Mutating a nanobody against Protein veg from Clostridia

The target, Protein veg: MIKPTKNIADIKQMVKACSYKHVAVRVNLGRNKILSYSGVLSGIYPALFTVKPDDTDFLGKTAYSYSDVLCGSVKIKQIQ

The starting nanobody, numbered sequentially rather than by an antibody scheme: QVQLVESGGGLVQAGGSLRLSCGASGTSSTPYYMGWYRQASGKQRELVASILIVGWDDYADSVKGRFTISRDNAKNTVYLQMNSLKPEDTAVYYCKASAREHGRAYKYWGQGTQVTVSS

Predicted complex (target, then binder):
């Protein structure tokens, strides 16, 4: 159990580095529901960031707090 | 222009297996999102399984453990391995691909392939 501990500042820096880049997003919605999609990280704000989905039929939530990433409810991976 | 072509549908007994394929032609770009949807007679089209270019996949609860989605990015092809088939899996299965090029979102649908599972 000796892994680097991430904090909100580290998460904000990682998200900022993905600004306007293509990302894969994985969201744990609870009750064994996982939702994944790809999109462009379109906005960065003090409390949250936004992703514009590639799939125009996507109807799920597309704004997330940095705490969501820290706690593992949301995972972001840069595609390129 | 991009075309999605499904294959592999057919008639199969309950408990059997089928493997669907969907090839994308008319583009050298690899879609970031590919998925399989199905529509049974009288019902709305529903997501069955999806897979991102990074390999992350998702499944409808009704098919978890029985269906496996995969993709070959070099061939722009997505597959759906369907095992332990049930009569309720009977539907037209559609391939979908989504991508973003030059800031614009594009989506493409195949024409569908019929899967019929007899009891």
């Amino acid at each position: 159990m000796i892994k680097p501990t991430k904090n909100i500042a580290d998460i904000k820096q990682m998200v900022k580095a993905c600004s306007y880049k293509h990302v894969a997003v994985r969201v744990n919605l609870g009750r064994n529901k996982i939702l994944s999609y790809s999109g462009v990280l379109s906005g960065i704000y003090p409390a949250l960031f936004t992703v514009k989905p590639d799939d125009t039929d996507f109807l799920g939530k597309t704004a997330y707090s940095y705490s969501d990433v820290l706690c593992g409810s949301v995972k972001i991976k840069q595609i390129q | 222009q991009v075309q999605l072509v499904e294959s592999g549908g057919g008639l199969v007994q309950a408990g059997g297996s089928l493997r669907l394929s969907c090839g994308a032609s008319g583009t050298s770009s690899t879609p970031y999102y590919m998925g399989w949807y199905r529509q049974a007679s009288g019902k709305q089209r529903e997501l069955v399984a999806s897979i991102l270019i990074v390999g992350w996949d998702d499944y409808a609860d009704s098919v978890k453990g029985r269906f496996t989605i995969s993709r070959d990015n070099a061939k722009n092809t997505v597959y759906l391995q369907m095992n332990s088939l049930k009569p309720e899996d009977t539907a037209v299965y559609y391939c979908k691909a989504s991508a973003r090029e030059h800031g614009r979102a594009y989506k493409y649908w195949g024409q569908g392939t019929q899967v019929t599972v007899s009891s």

Every structure and every change in binding described here was predicted, not measured.

1. The binder mutation Y32->W, in CDR1, scored far below the starting design, which remained the parent. Tryptophan lay against target H22 and I79 just as tyrosine had, but binder R100 lost its hydrogen bond to the backbone of target K52. The larger ring found no new partner and may have disturbed its neighbours.

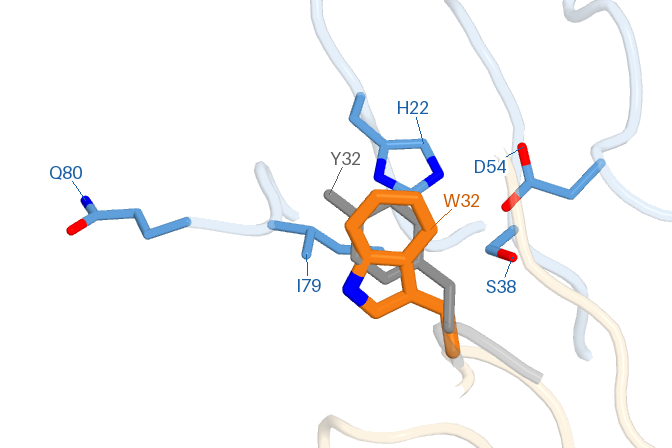
Binder Y32->W, with the old side chain in gray, the new one in orange, and target H22, S38, D54, I79 and Q80 in blue. Only one of the repeated predictions is pictured each time, with dashes for its possible hydrogen bonds; the text follows the consensus of the predictions, so the two can differ.

2. Y32->D + I53->T + V54->L, spanning CDR1 and CDR2, brought a large predicted loss. In the parent, Y32 rested on target H22 and I79, I53 also met I79, and V54 grazed target A24 and I79. The variant could not be placed reliably. Smaller, polar side chains may cover I79 poorly, though no single mutation can be blamed.

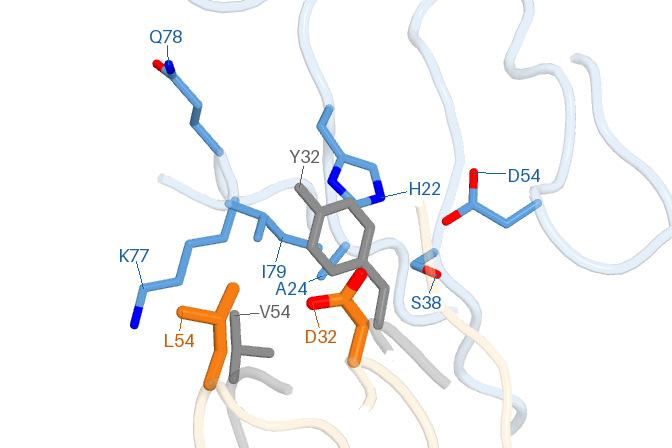
Y32->D and V54->L near target H22, A24, K77 and I79.

3. With Y33->H in CDR1, the modelled interface improved, and this variant became the parent. Tyrosine had only brushed target S38 and D55, and histidine made no lasting contact. Binder Y32 gained contacts with target S38 and D54, while binder L52, K96 and S98 lost their links to target A24, D57 and D55, respectively. The benefit seems indirect, and these contacts do not clearly explain it.

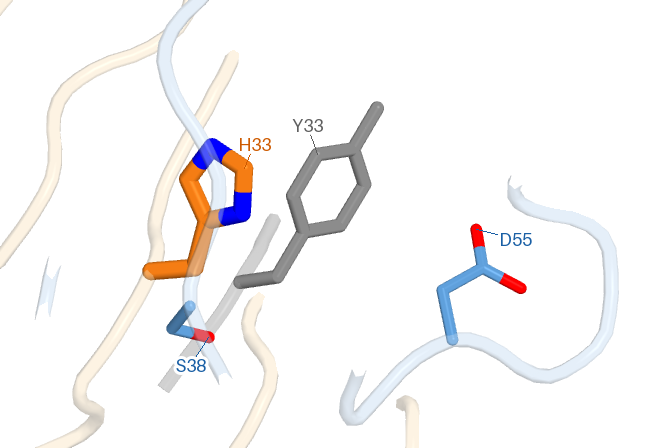
Y33->H beside target S38 and D55.

4. V54->E in CDR2 made predicted binding much weaker. Valine had sat against target A24 and K77, whereas the glutamate variant had no dependable binding position. A nearby lysine does not guarantee a salt bridge, and partly burying a charge beside alanine may have cost more than any attraction repaid.

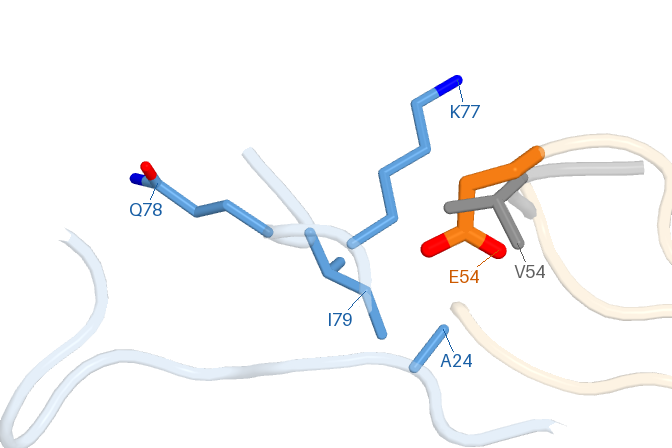
V54->E among target A24, K77, Q78 and I79.

5. V54->Y + W56->E + R100->V scored far below the parent. Binder W56 had covered target A24, V25, R26, K75, I76 and K77, with V54 sharing part of that surface. In CDR3, R100 had touched target H22 and formed a salt bridge with target D54. No convincing complex emerged, perhaps because a broad ring and a charge pair were removed together.

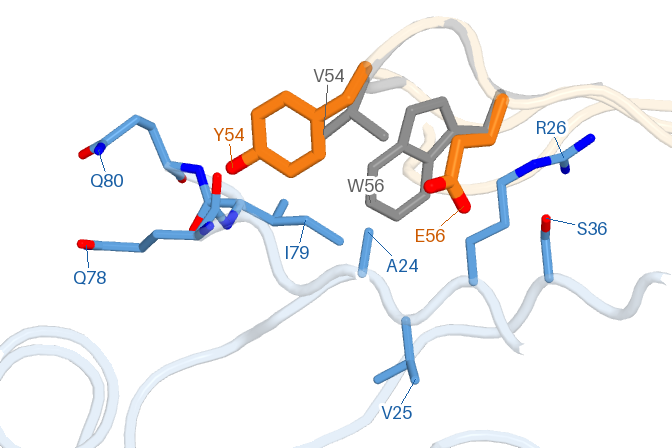
W56->E and V54->Y laid onto the parent's pose, with target A24, V25, R26 and I79.

6. L52->Y + W56->F + D58->N, all in CDR2, gave a predicted gain and were carried forward. Binder Y52 kept leucine's contacts with target S36 and Y37, added A24 and S38, and hydrogen-bonded to the S38 backbone. F56 covered tryptophan's patch except for target I76. N58 kept the bond to the target S36 backbone, giving up one to its side chain and a salt bridge with target R26. Binder D57 gained a backbone hydrogen bond to S36, while binder Y32 and V54 shed some contacts. Tyrosine's longer reach plausibly helped, but this variant alone cannot apportion the credit.

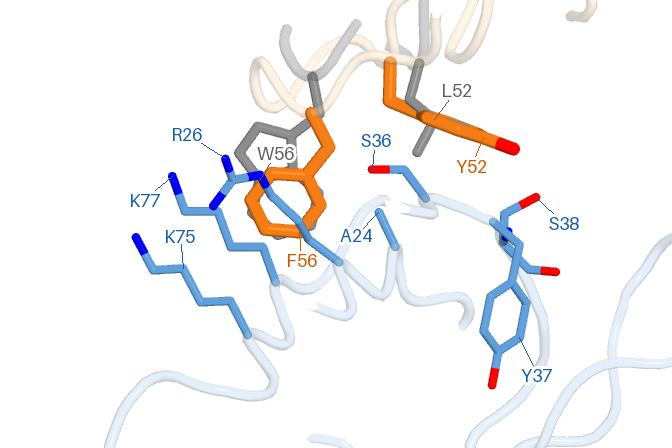
W56->F and L52->Y against target A24, R26, S36, Y37, S38, K75 and K77.

7. Under Y52->L + N58->Y + R100->S, the modelled interface deteriorated sharply. The parent's Y52 and N58 had bonded to the target backbone at S38 and S36, while its R100 only skimmed target H22. The variant's placement was too uncertain to read contacts from, but replacing both side chains that held this strand is a likely cause.

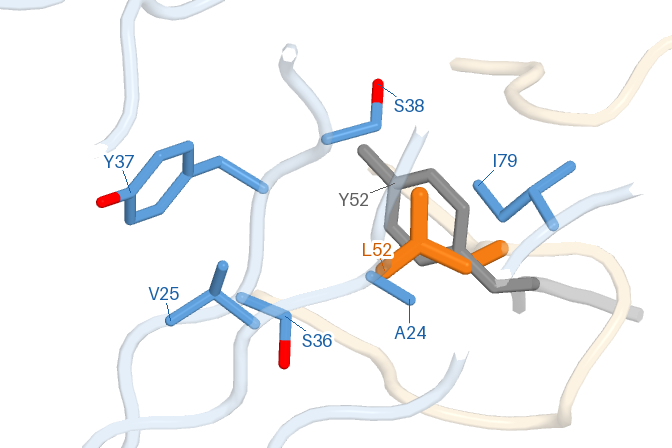
Y52->L near target A24, S36, Y37 and S38.

8. F56->M scored below the parent. Methionine reached the same target residues, A24, V25, R26, K75 and K77. Elsewhere, binder V54 gained a backbone hydrogen bond to K77, and binder Y52 lost touch with A24. Having the same neighbours need not mean fitting equally well: a flat, rigid ring probably suits these strands better than a flexible chain.

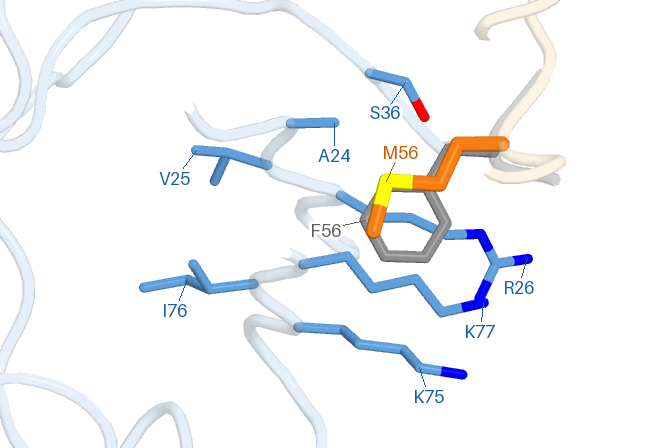
F56->M over target A24, V25, R26, K75 and K77.

9. A105->N in CDR3 made predicted binding stronger and was kept in the new parent. Alanine had no persistent partner, but asparagine rested against target D54 and hydrogen-bonded to it, as an amide readily does with a carboxylate. Binder Y32 also gained a hydrogen bond to that aspartate. Binder V54 added a backbone bond to target K77 and contact with target I79, suggesting that the benefit spread beyond one loop.

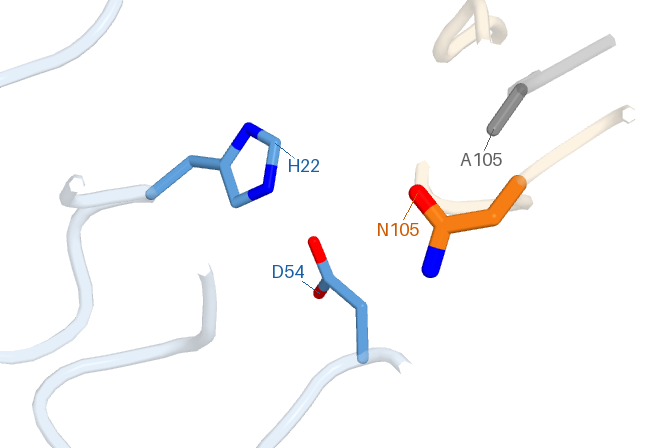
A105->N beside target H22 and D54.

10. F56->S produced a large predicted loss. Phenylalanine had spanned target A24, V25, R26, K75 and K77, and with serine there the nanobody found no reliable seat. A small hydroxyl side chain presumably cannot cover this patch, where even arginine and lysine offer nonpolar surface along their stems.

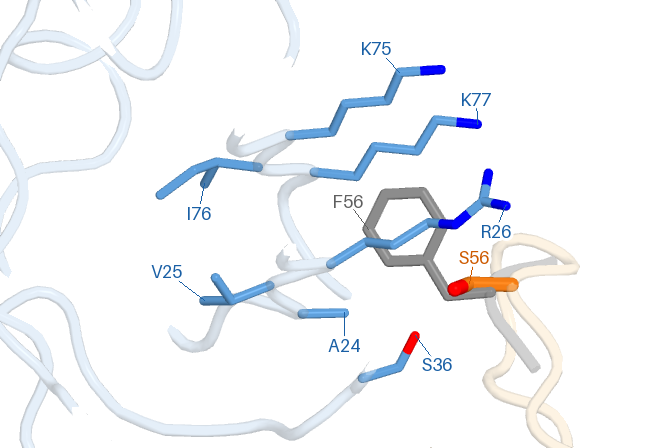
F56->S laid onto the parent's pose, with target A24, V25, R26, K75 and K77.

11. Predicted binding was far weaker with N58->L + R100->E + N105->Y. In the parent, N58 bonded to the backbone of target S36, while R100 and N105 held target D54 by a salt bridge and a hydrogen bond. The variant gave no trustworthy arrangement. Leucine's side chain cannot hydrogen-bond, glutamate could repel D54, and tyrosine might crowd it, but these effects were not separated.

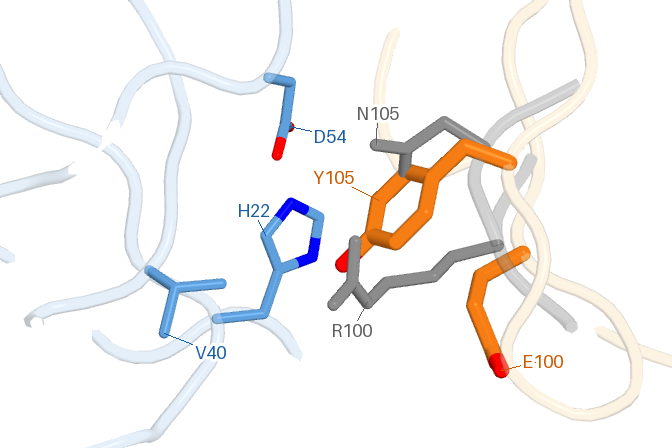
N105->Y and R100->E laid onto the parent's pose, with target H22, V40 and D54.

12. H102->Y in CDR3 scored about level with the parent and was not retained. Neither histidine nor tyrosine engaged the target consistently, which probably explains the indifference. A residue can belong to a binding loop without belonging to the interface.

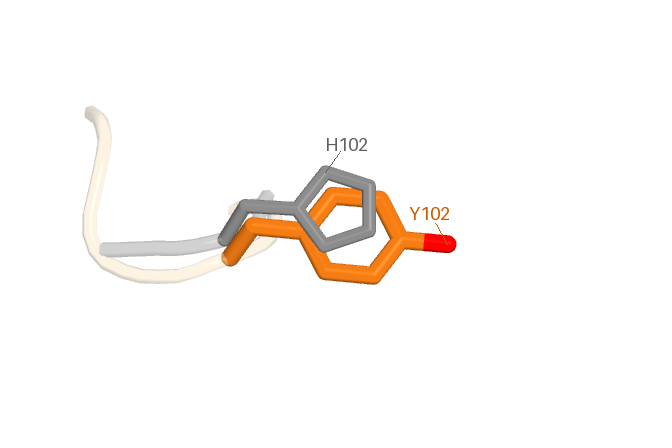
H102->Y, with no target residue near enough to be drawn.

13. With R100->F, the modelled interface deteriorated. Arginine had leaned on target H22 and paired with target D54. The nanobody now adopted a different pose, with phenylalanine on target A24, S36, Y37 and S38, the patch that binder Y52 occupied in the parent. These contacts therefore belonged to a rearranged complex, and apparently did not make up for what was lost.

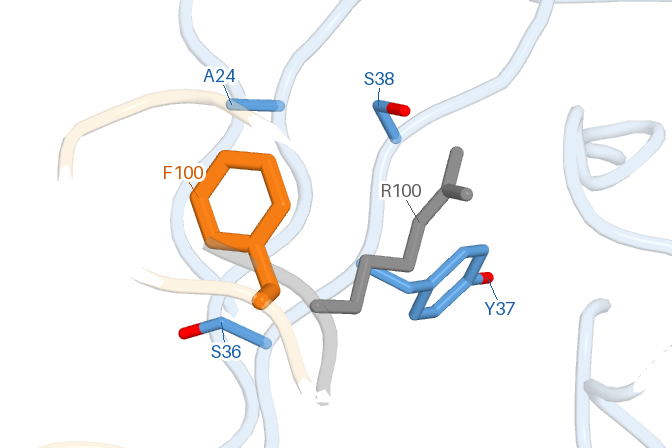
R100->F, with the old binder laid onto the new pose beside target A24, S36, Y37 and S38.

14. The CDR2 combination Y52->H + V54->L + F56->L scored far below the parent. Binder Y52 had covered target A24 and S36 through S38, V54 had met target K77 and I79, and F56 had lain across the strands bearing target R26 and K75. How the variant would sit was unresolved. Although each exchange looks moderate, together they may have spoiled the loop's fit.

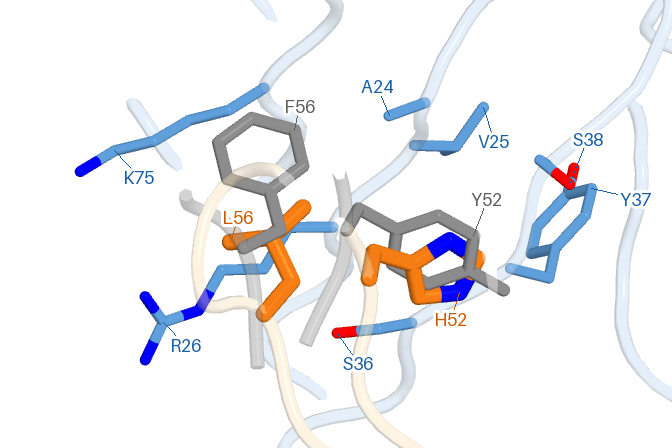
F56->L and Y52->H near target A24, R26, S36, Y37, S38 and K75.

15. Y52->R led to a large predicted loss. Tyrosine had supplied a ring against target A24, S36, Y37 and S38, along with a hydrogen bond to the S38 backbone. Arginine can also donate hydrogen bonds, yet no well-defined complex was obtained. Its flexible, charged side chain seems a poor substitute on this uncharged patch.

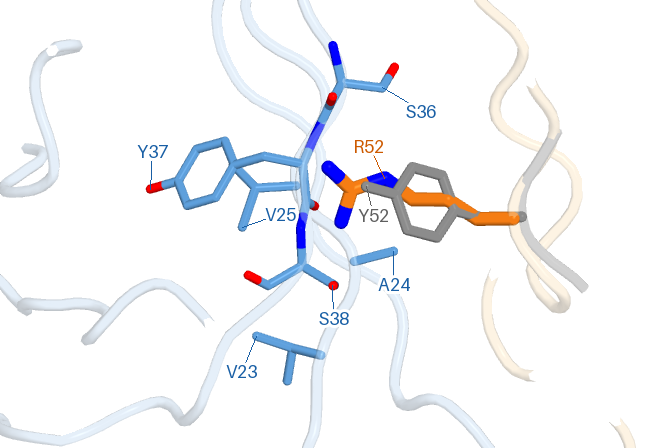
Y52->R laid onto the parent's pose, with target A24, S36, Y37 and S38.

16. Y32->N weakened predicted binding. Tyrosine had pressed against target H22 and I79 and bonded to target D54, whereas asparagine only grazed the first two. Binder N105 also lost its hydrogen bond to D54. A new bond from binder K64 to the backbone of the target's own N32 apparently did not offset the missing ring.

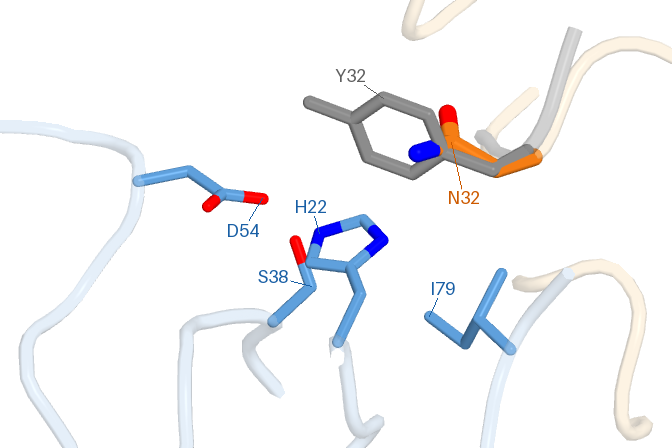
Binder Y32->N among target H22, S38, D54 and I79.

17. The reversion Y52->L, made alone, scored below the parent. Leucine still touched target S36 and Y37, but lost A24, S38 and the bond to the S38 backbone. Binder Y32 and I53 picked up some contacts, while the hydrogen bonds from binder Y32 to target D54 and from binder V54 to target K77 disappeared. This isolates one mutation from variant 6 and supports a contribution from the tyrosine itself.

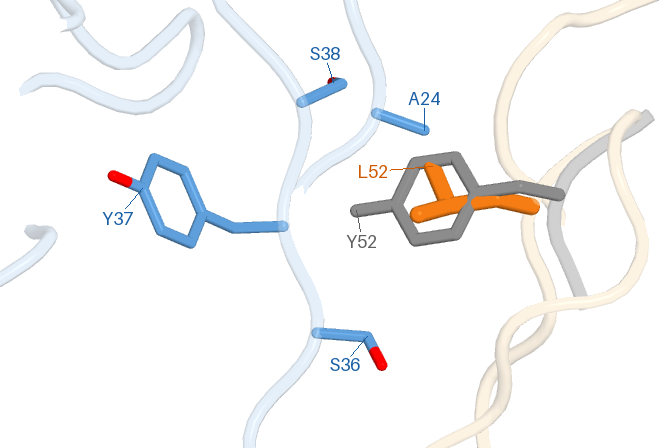
Y52->L against target A24, S36, Y37 and S38.

18. After Y32->S, the modelled interface deteriorated greatly. Of tyrosine's contacts with target H22, D54 and I79, serine kept only a faint touch on I79. Binder N105 let go of D54 altogether, and binder V54 lost its backbone bond to target K77. A hydroxyl seems of little use here without the ring that positions it.

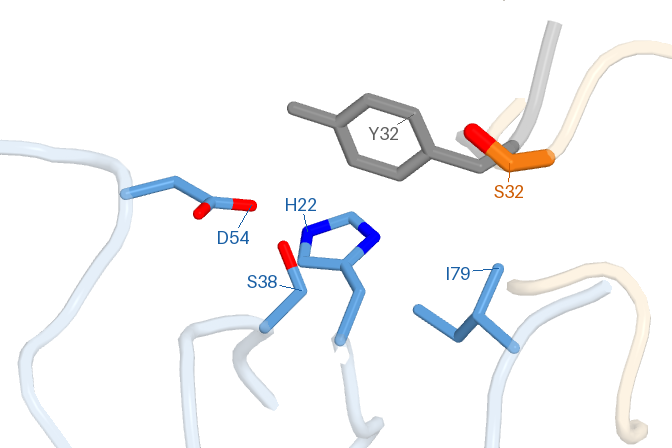
Y32->S beside target H22, S38, D54 and I79.

19. Y32->D + I53->T + N58->F made predicted binding much weaker. Binder D32 still met target I79, but lost target H22 and put a negative charge near target D54, where tyrosine had made a hydrogen bond. T53, like isoleucine, had only glancing contact. F58 gave up the bond to the target S36 backbone and merely brushed target I34. The hydrogen bonds from binder D57 and N105 went too. Charge repulsion and a loosened hold on the strand may both have contributed.

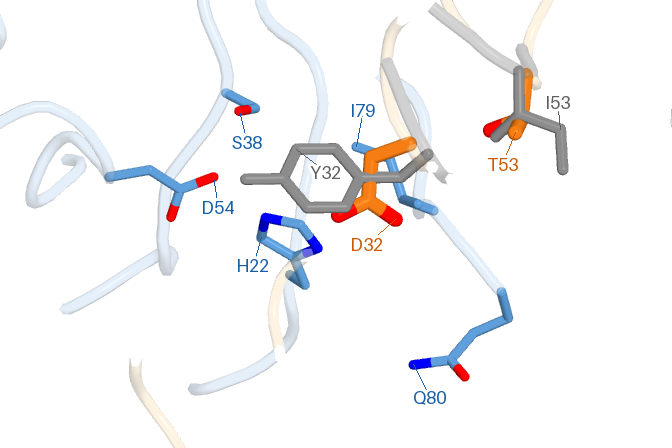
Y32->D and I53->T near target H22, S38, D54, I79 and Q80.

The best design overall was variant 9, carrying Y33->H + L52->Y + W56->F + D58->N + A105->N. It scored far above the starting nanobody, and its interface was predicted with confidence.

Its sequence: QVQLVESGGGLVQAGGSLRLSCGASGTSSTPYHMGWYRQASGKQRELVASIYIVGFDNYADSVKGRFTISRDNAKNTVYLQMNSLKPEDTAVYYCKASAREHGRNYKYWGQGTQVTVSS

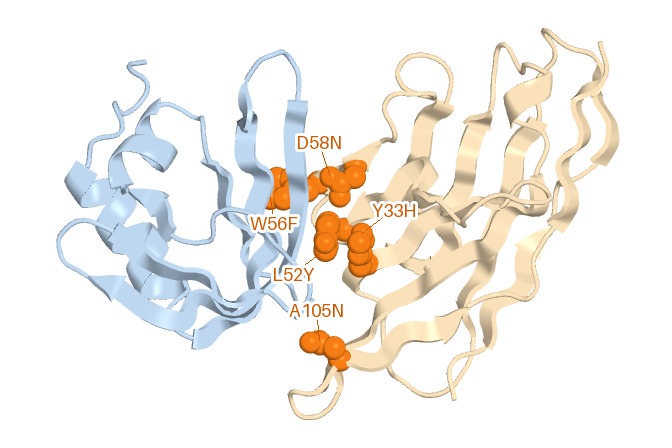
The whole final complex, with the target in pale blue, the binder in pale orange, and side chains that differ from the start as orange spheres.

Against this target, the predictions favor a binder that lays aromatic rings on the exposed strands and secures them with hydrogen bonds. In CDR2, that means tyrosine at 52, covering target A24 and S36 through S38, and an aromatic ring such as phenylalanine at 56, spanning target A24 through R26, K75 and K77. A compact valine at binder 54 fits against target K77 and I79, while the backbone of binder D57 and an asparagine at 58 hold target S36.

Around target H22 and D54, the predictions favor tyrosine at binder 32, which also reaches target I79, arginine at 100 for the salt bridge, and asparagine at 105 as a hydrogen-bond donor. Histidine was preferred to tyrosine at binder 33 without a clear structural reason, and the same pair was interchangeable at 102.

The predictions argue against shrinking or enlarging binder Y32, removing the rings at 52 or 56, introducing arginine at 52 or glutamate at 54, and trading R100 for phenylalanine. Acidic side chains facing target D54 and hydrophobic ones at binder 58 also look unfavorable, although that evidence came only from variants with several mutations.